# Designing a minibinder against an SseB N-terminal domain protein

The target is an SseB protein N-terminal domain-containing protein from Hyphomicrobiales.

Target sequence: MFEPENSLEALMQAAGRDPAIVPRFYRALLDAEIYVLTPEAPVEPGTQRSLDHREAINVATVGFQGLTWLPAFTSRKRISDYVKEPEVCLGASARNLFAMLPNANFWLNPLSECQKPMPASEIALLMQGTIFEKLQSAGGGT

Starting binder sequence: SPKKVDFKEAIEIVKEFVKENLGNKKLLKKAERYREHASRGRLQFLLQDVLESLPLEKREEVFKKIESKLRKRFPKAKDIDLLDDFWERFLLMQ

All structures and outcomes here are computed predictions rather than measurements, so real binding may differ.

## The binder's central helix and its flanks

Problem: The binder's E52, on helix 3, hydrogen-bonds to the backbone of target G63. What does E52S do?

Solution: The mutation is predicted to be harmless, with no clear gain, and is not kept. Serine loses the bond and makes no steady contact, while binder K30 gains a salt bridge to target E40. Either the glutamate's bond is worth little or shifts elsewhere offset its loss.

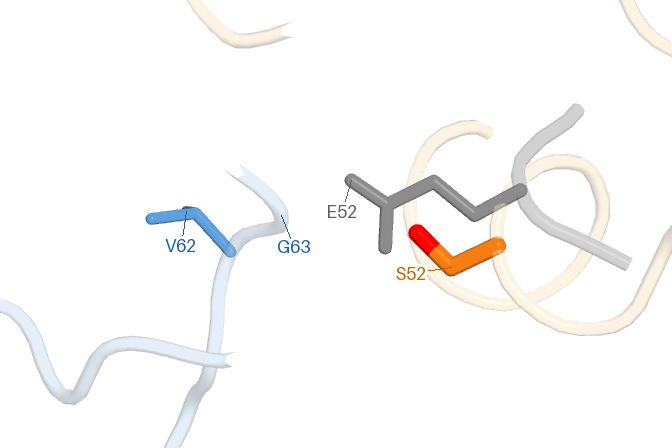
E52S beside target V62 and G63, with the old side chain in gray, the new one in orange and target residues in blue. Here and below, any dashes link polar atoms that lie close in one sampled model; a bond that most other predictions lack is treated as absent in the text.

Problem: Binder F45 rests against target L37, P39, A60 and E87. How does F45W+L82I fare?

Solution: It is predicted to bind better and becomes the best design so far. Tryptophan keeps the nonpolar contacts, reaches target V62 and hydrogen-bonds to E87, using a ring NH that phenylalanine lacks. Binder position 82 has no steady target contact before or after, so W45 is the likelier contributor, though it is not tested alone.

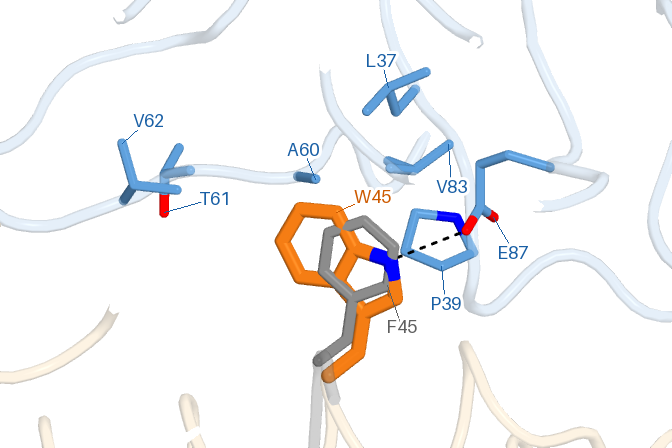
F45W among target L37, P39, A60, V62 and E87.

Problem: With those mutations in place, what follows from R33M+M93L, on binder helices 2 and 5?

Solution: The variant ranks far worse and cannot be placed reliably on the target. Methionine cannot reproduce the salt bridge from R33 to target E40. Leucine, shorter and branched, may fit poorly where the flexible M93 lies against target V62, F64, W107 and L111. Either mutation could be responsible.

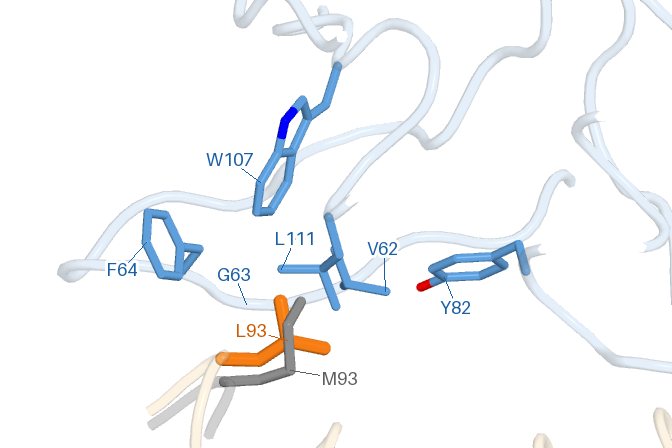
M93L near target V62, F64, W107 and L111.

## The target's acidic loops

Problem: Binder H37 and R42 face the target loop running from P39 to P45. What is the effect of H37R+R42K?

Solution: The pair is expected to enhance affinity greatly, and both mutations are carried forward. H37 simply leans on target P42, V43 and E44, whereas R37 forms a salt bridge with E44 and a hydrogen bond to the V43 backbone. K42 gives up the arginine's bonds to the backbone of target A41 and V43, keeps the one to P39 and pairs with E87. Better placement of positive charge on this acidic surface plausibly explains the gain.

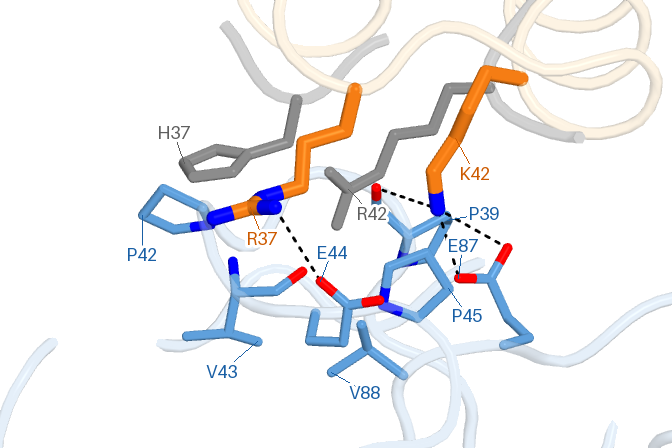
H37R+R42K with target P39, P42, V43, E44 and E87.

Problem: Close by, the binder's loop leads into helix 3 beside target E85. How does S39I+R40K compare?

Solution: It is predicted to be very harmful, and no dependable binding pose emerges. Isoleucine has no hydroxyl to preserve the hydrogen bond from binder S39 to target E85, and its bulk may crowd the loop. Binder R40 only grazes E85, which points toward S39I without clearing R40K.

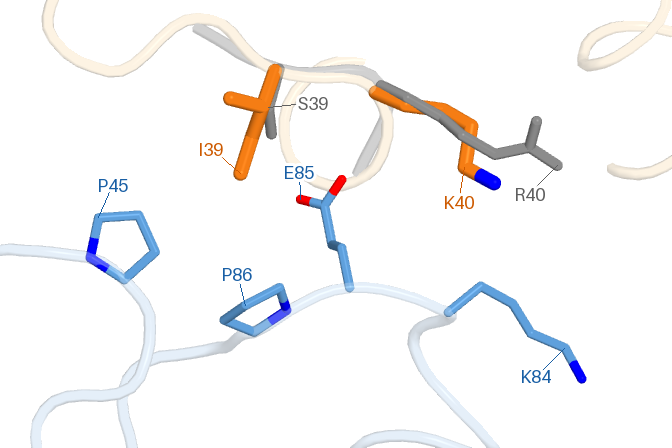
S39I+R40K overlaid on the earlier design's pose, near target P45, K84, E85 and P86.

Problem: Binder K30 and K42 form salt bridges with target E40 and E87, respectively. What happens with K30Y+K42R?

Solution: Predicted binding is far weaker, and the binder's placement becomes uncertain. Tyrosine removes a positive charge beside target E40, while arginine retains the charge at binder position 42 in a different shape. Earlier designs accommodate R42, so K30Y is the stronger suspect, although arginine might fit less well alongside binder R37.

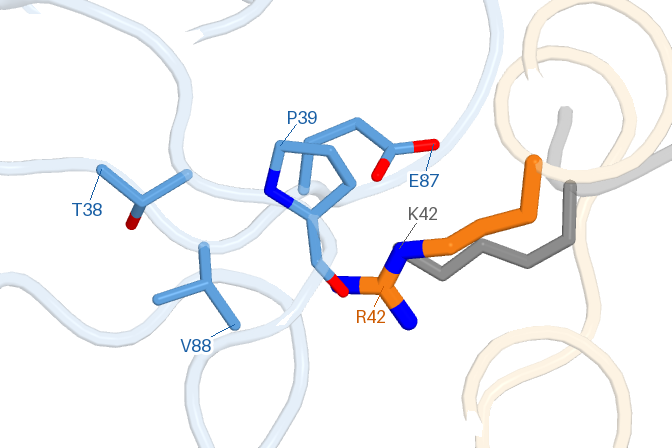
K42R beside target T38, P39, E87 and V88.

Problem: Binder G41 and R89 sit on helices 3 and 5. What does G41A+R89L do?

Solution: This pair is expected to reduce affinity sharply, leaving no trustworthy pose. G41 bonds to target E85 through its backbone, an approach that an added methyl group might disturb. R89 lies against target Y82 and L111 and hydrogen-bonds to the Y82 backbone, which a leucine side chain cannot do. The two effects cannot be separated.

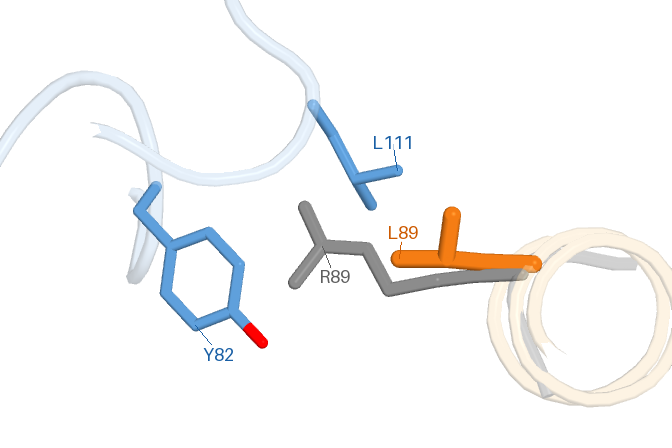
R89L overlaid on the earlier design's pose, next to target Y82 and L111.

## The target's strand at V62 and the surrounding patches

Problem: E52D shortens the binder side chain facing target G63 by one carbon and keeps its charge. Does that matter?

Solution: The variant is predicted to bind more tightly and becomes the best design so far. Aspartate keeps the bond to the G63 backbone but no longer touches target V62. Binder Q48 loses its bond to the backbone of target T61, and binder M93 trades target F64 for Y82. These contacts do not clearly explain the gain. Aspartate may make the G63 bond with less flexibility to give up than glutamate, whereas serine does not make it at all.

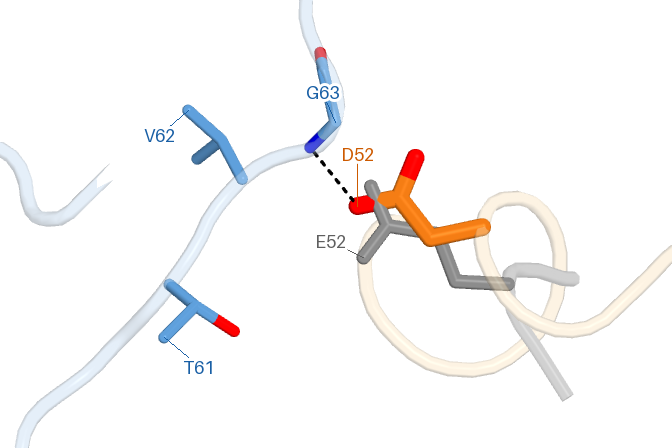
E52D alongside target T61, V62 and G63.

Problem: Binder R89 and L92 both touch target L111. How do the aromatic rings of R89F+L92F fare there?

Solution: They are predicted to be very harmful, with no well-defined complex. Phenylalanine cannot supply the hydrogen bond from R89 to the backbone of target Y82, a limitation it shares with the leucine tried earlier. That loss may matter, or the two rigid rings may crowd the patch.

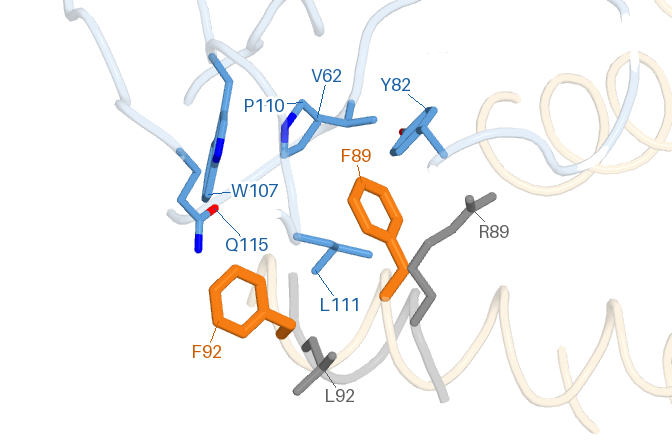
R89F+L92F facing target Y82, W107, P110 and L111.

Problem: R33Q+Y34R moves a positive charge one position along binder helix 2, beside target E40. What is the result?

Solution: The variant ranks far worse, and its position on the target is unresolved. Glutamine cannot maintain the R33 salt bridge, and Y34R removes the ring that covers target P39 and E40. Aromatic rings often pack well against proline. Preserving the net charge is apparently not enough here.

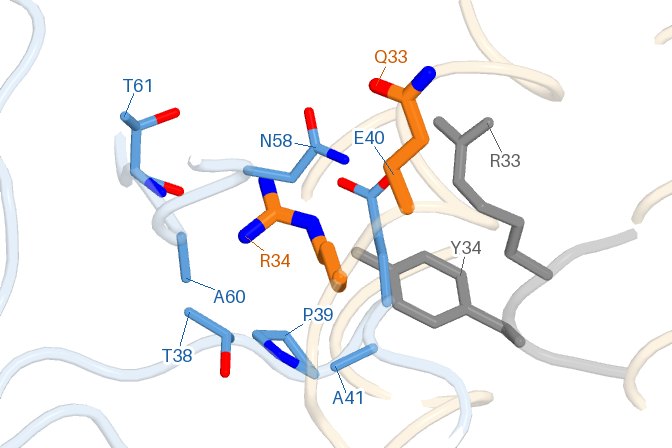
R33Q+Y34R overlaid on the earlier design's pose, around target P39, E40 and A60.

Problem: What happens when V14I+K30I places isoleucine in binder helices 1 and 2?

Solution: Binding is predicted to be far worse, with no reliable pose to inspect. V14 has no steady target contact, though changing it could affect the binder's fold. K30I, like K30Y, removes the charge that pairs with target E40. Together these variants suggest that the salt bridge matters, but neither isolates it.

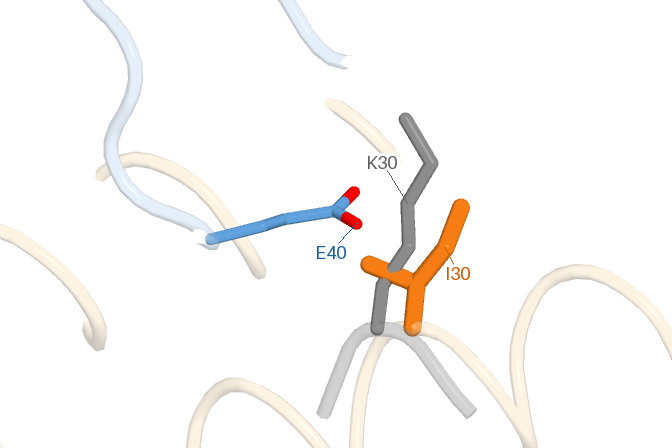
K30I opposite target E40.

Problem: Binder Q48 lies against target V62. How does Q48D compare?

Solution: This single mutation is expected to reduce affinity greatly. Aspartate only brushes target T61 and V62. Farther away, binder R37 loses its bond to the backbone of target P42, and binder M93 leaves target Y82. The side chain is probably too short to cover V62, and its charge may be unwelcome beside binder D49 and D52.

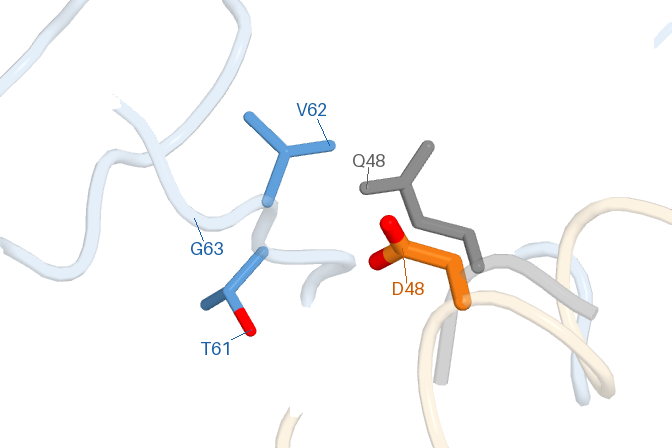
Q48D next to target T61, V62 and G63.

Problem: W45F+M93S puts smaller binder side chains against two largely nonpolar target patches. What follows?

Solution: The variant is predicted to bind much more weakly. F45 still meets target L37, P39 and A60 but loses the Y82 contact and the hydrogen bond to E87. S93 touches only target W107, whereas M93 also reaches V62, Y82 and L111 and shares a backbone hydrogen bond with Q65. The salt bridge from binder K30 to target E40 disappears too. Both mutations plausibly contribute.

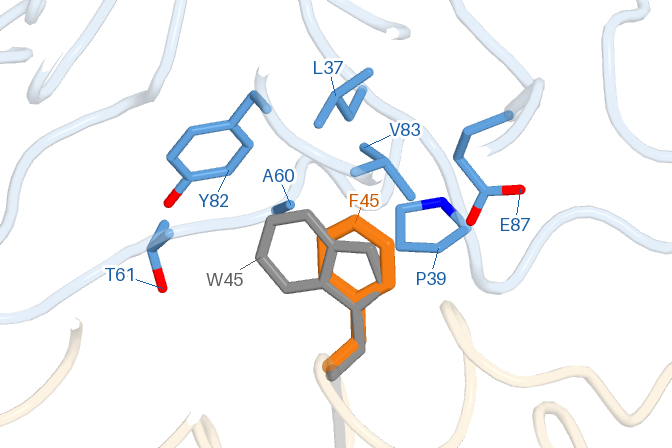
W45F among target L37, P39, A60, Y82 and E87.

Problem: What does D52E+L92E do, with glutamate at both binder positions?

Solution: It ranks worse than the best design so far. E52 still bonds to the backbone of target G63, but binder M93 shifts from target Y82 back to F64. E92 scarcely reaches target L111, a nonpolar partner better suited to leucine. Undoing E52D could itself account for the decline, so the cost of L92E is uncertain.

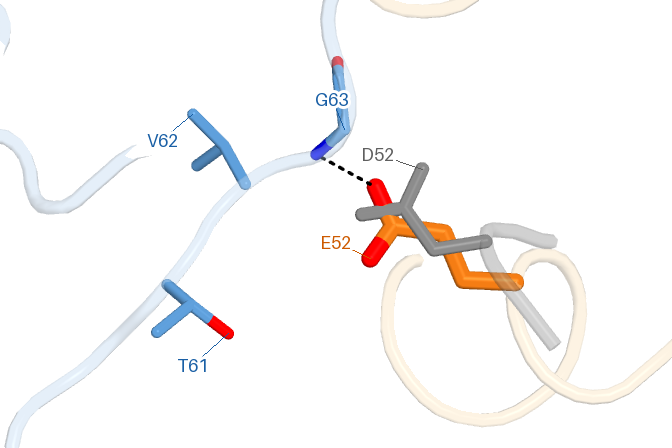
D52E beside target T61, V62 and G63.

Problem: W45F+D52E restores two of the binder's starting residues while retaining R37 and K42. How does that combination fare?

Solution: A large loss of affinity is expected. F45 touches target E87 without hydrogen-bonding to it, and E52 keeps the bond to target G63 while regaining contact with V62. Binder K42 loses its salt bridge to E87, and binder R37 its bond to the backbone of target V43. This suggests that W45 and D52 help to seat the binder's basic residues.

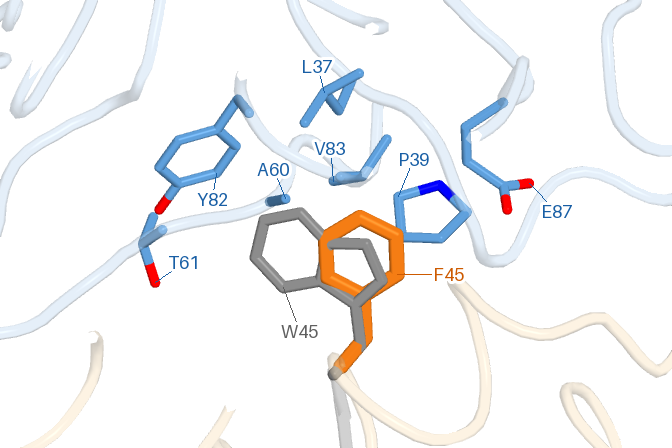
W45F with target L37, P39, V83 and E87.

## Binder helices 2 and 3 and the loop between them

Problem: The start of binder helix 3 faces target E85. What is the effect of R40P+G41N?

Solution: The pair is predicted to be harmful. Binder P40 rests on target E85, which R40 only skims. N41 keeps the backbone bond to E85 and adds hydrogen bonds to the backbone of target E85 and P86. The added contacts do not explain the outcome; strain in the binder's backbone is one possibility.

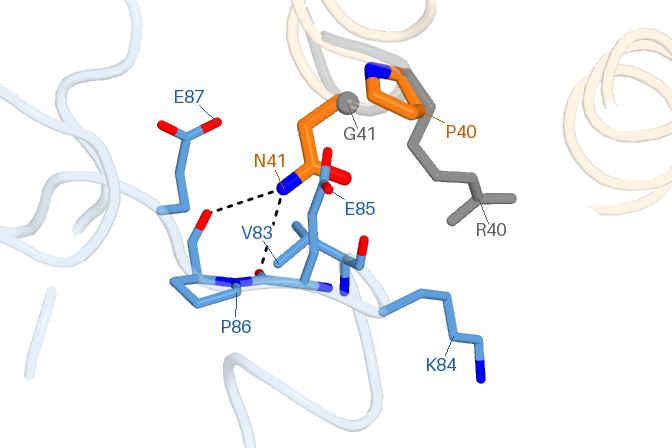
R40P+G41N along the target stretch from V83 to E87.

Problem: Q48T places a neutral, branched binder side chain opposite target V62. How does it compare with glutamine?

Solution: It ranks far worse. Threonine hardly reaches V62, and binder M93 again loses target Y82. Since neutral threonine and charged aspartate behave alike, insufficient length is a likelier shared cause than charge.

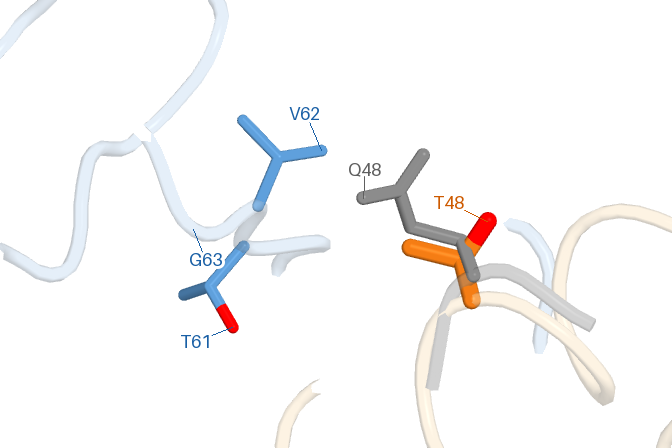
Q48T facing target T61, V62 and G63.

Problem: Y34K+R37Y exchanges the places of an aromatic and a basic side chain on the binder. What does that do?

Solution: The variant is predicted to bind far worse and finds no convincing pose. Lysine lacks the ring that Y34 lays over target P39 and E40. Tyrosine cannot replace the salt bridge from R37 to target E44 and is unlikely to match its bonds to the backbone of P42 and V43. Where each kind of side chain sits seems to matter, though the cost of each mutation is unknown.

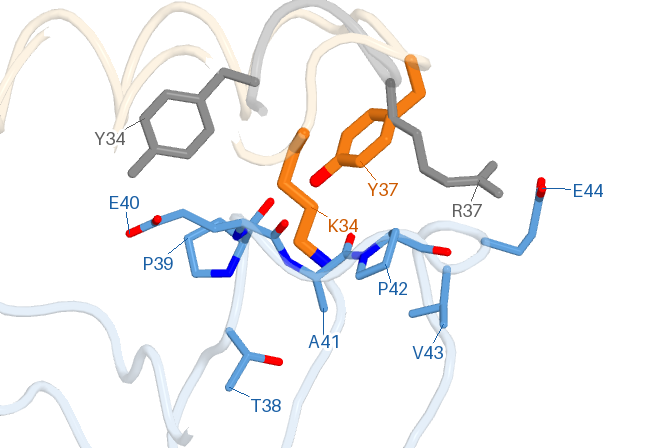
Y34K+R37Y overlaid on the earlier design's pose, along target T38 to E44.

## The whole interface

The best design overall carries H37R+R42K+F45W+E52D+L82I. It ranks far better than the starting binder, and its interface is predicted with confidence.

Final binder sequence: SPKKVDFKEAIEIVKEFVKENLGNKKLLKKAERYRERASRGKLQWLLQDVLDSLPLEKREEVFKKIESKLRKRFPKAKDIDILDDFWERFLLMQ

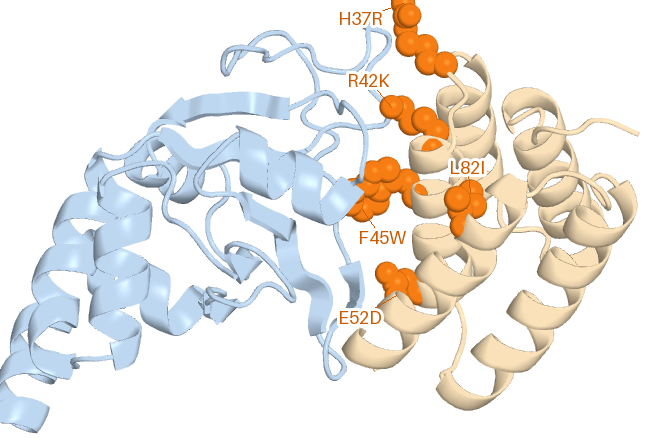
The final complex, with the target in pale blue, the binder in pale orange and side chains that differ from the start as orange spheres.

The predictions favor a binder that meets the target's acidic loops with well-placed positive charges: K30 and R33 for target E40, R37 for target E44 and the adjacent backbone, and K42 for target E87. Small residues, binder S39 and G41, hydrogen-bond to target E85.

At the center, they favor tryptophan at binder position 45, covering target L37, P39, A60 and Y82 while bonding to E87, with the ring of binder Y34 also against P39. The target's strand is best matched by a long side chain, Q48, over V62 and a short acid, D52, at the G63 backbone. On binder helix 5, R89 bonds to the backbone of target Y82, L92 meets target L111, and the flexible, nonpolar M93 spans target V62, Y82, W107 and L111.

The clearest thing to avoid is shortening binder position 48. On evidence from paired mutations, the predictions also disfavor removing the charges facing target E40, replacing binder Y34, W45, R89 or M93, and enlarging binder S39 or G41, even where a larger side chain adds contacts.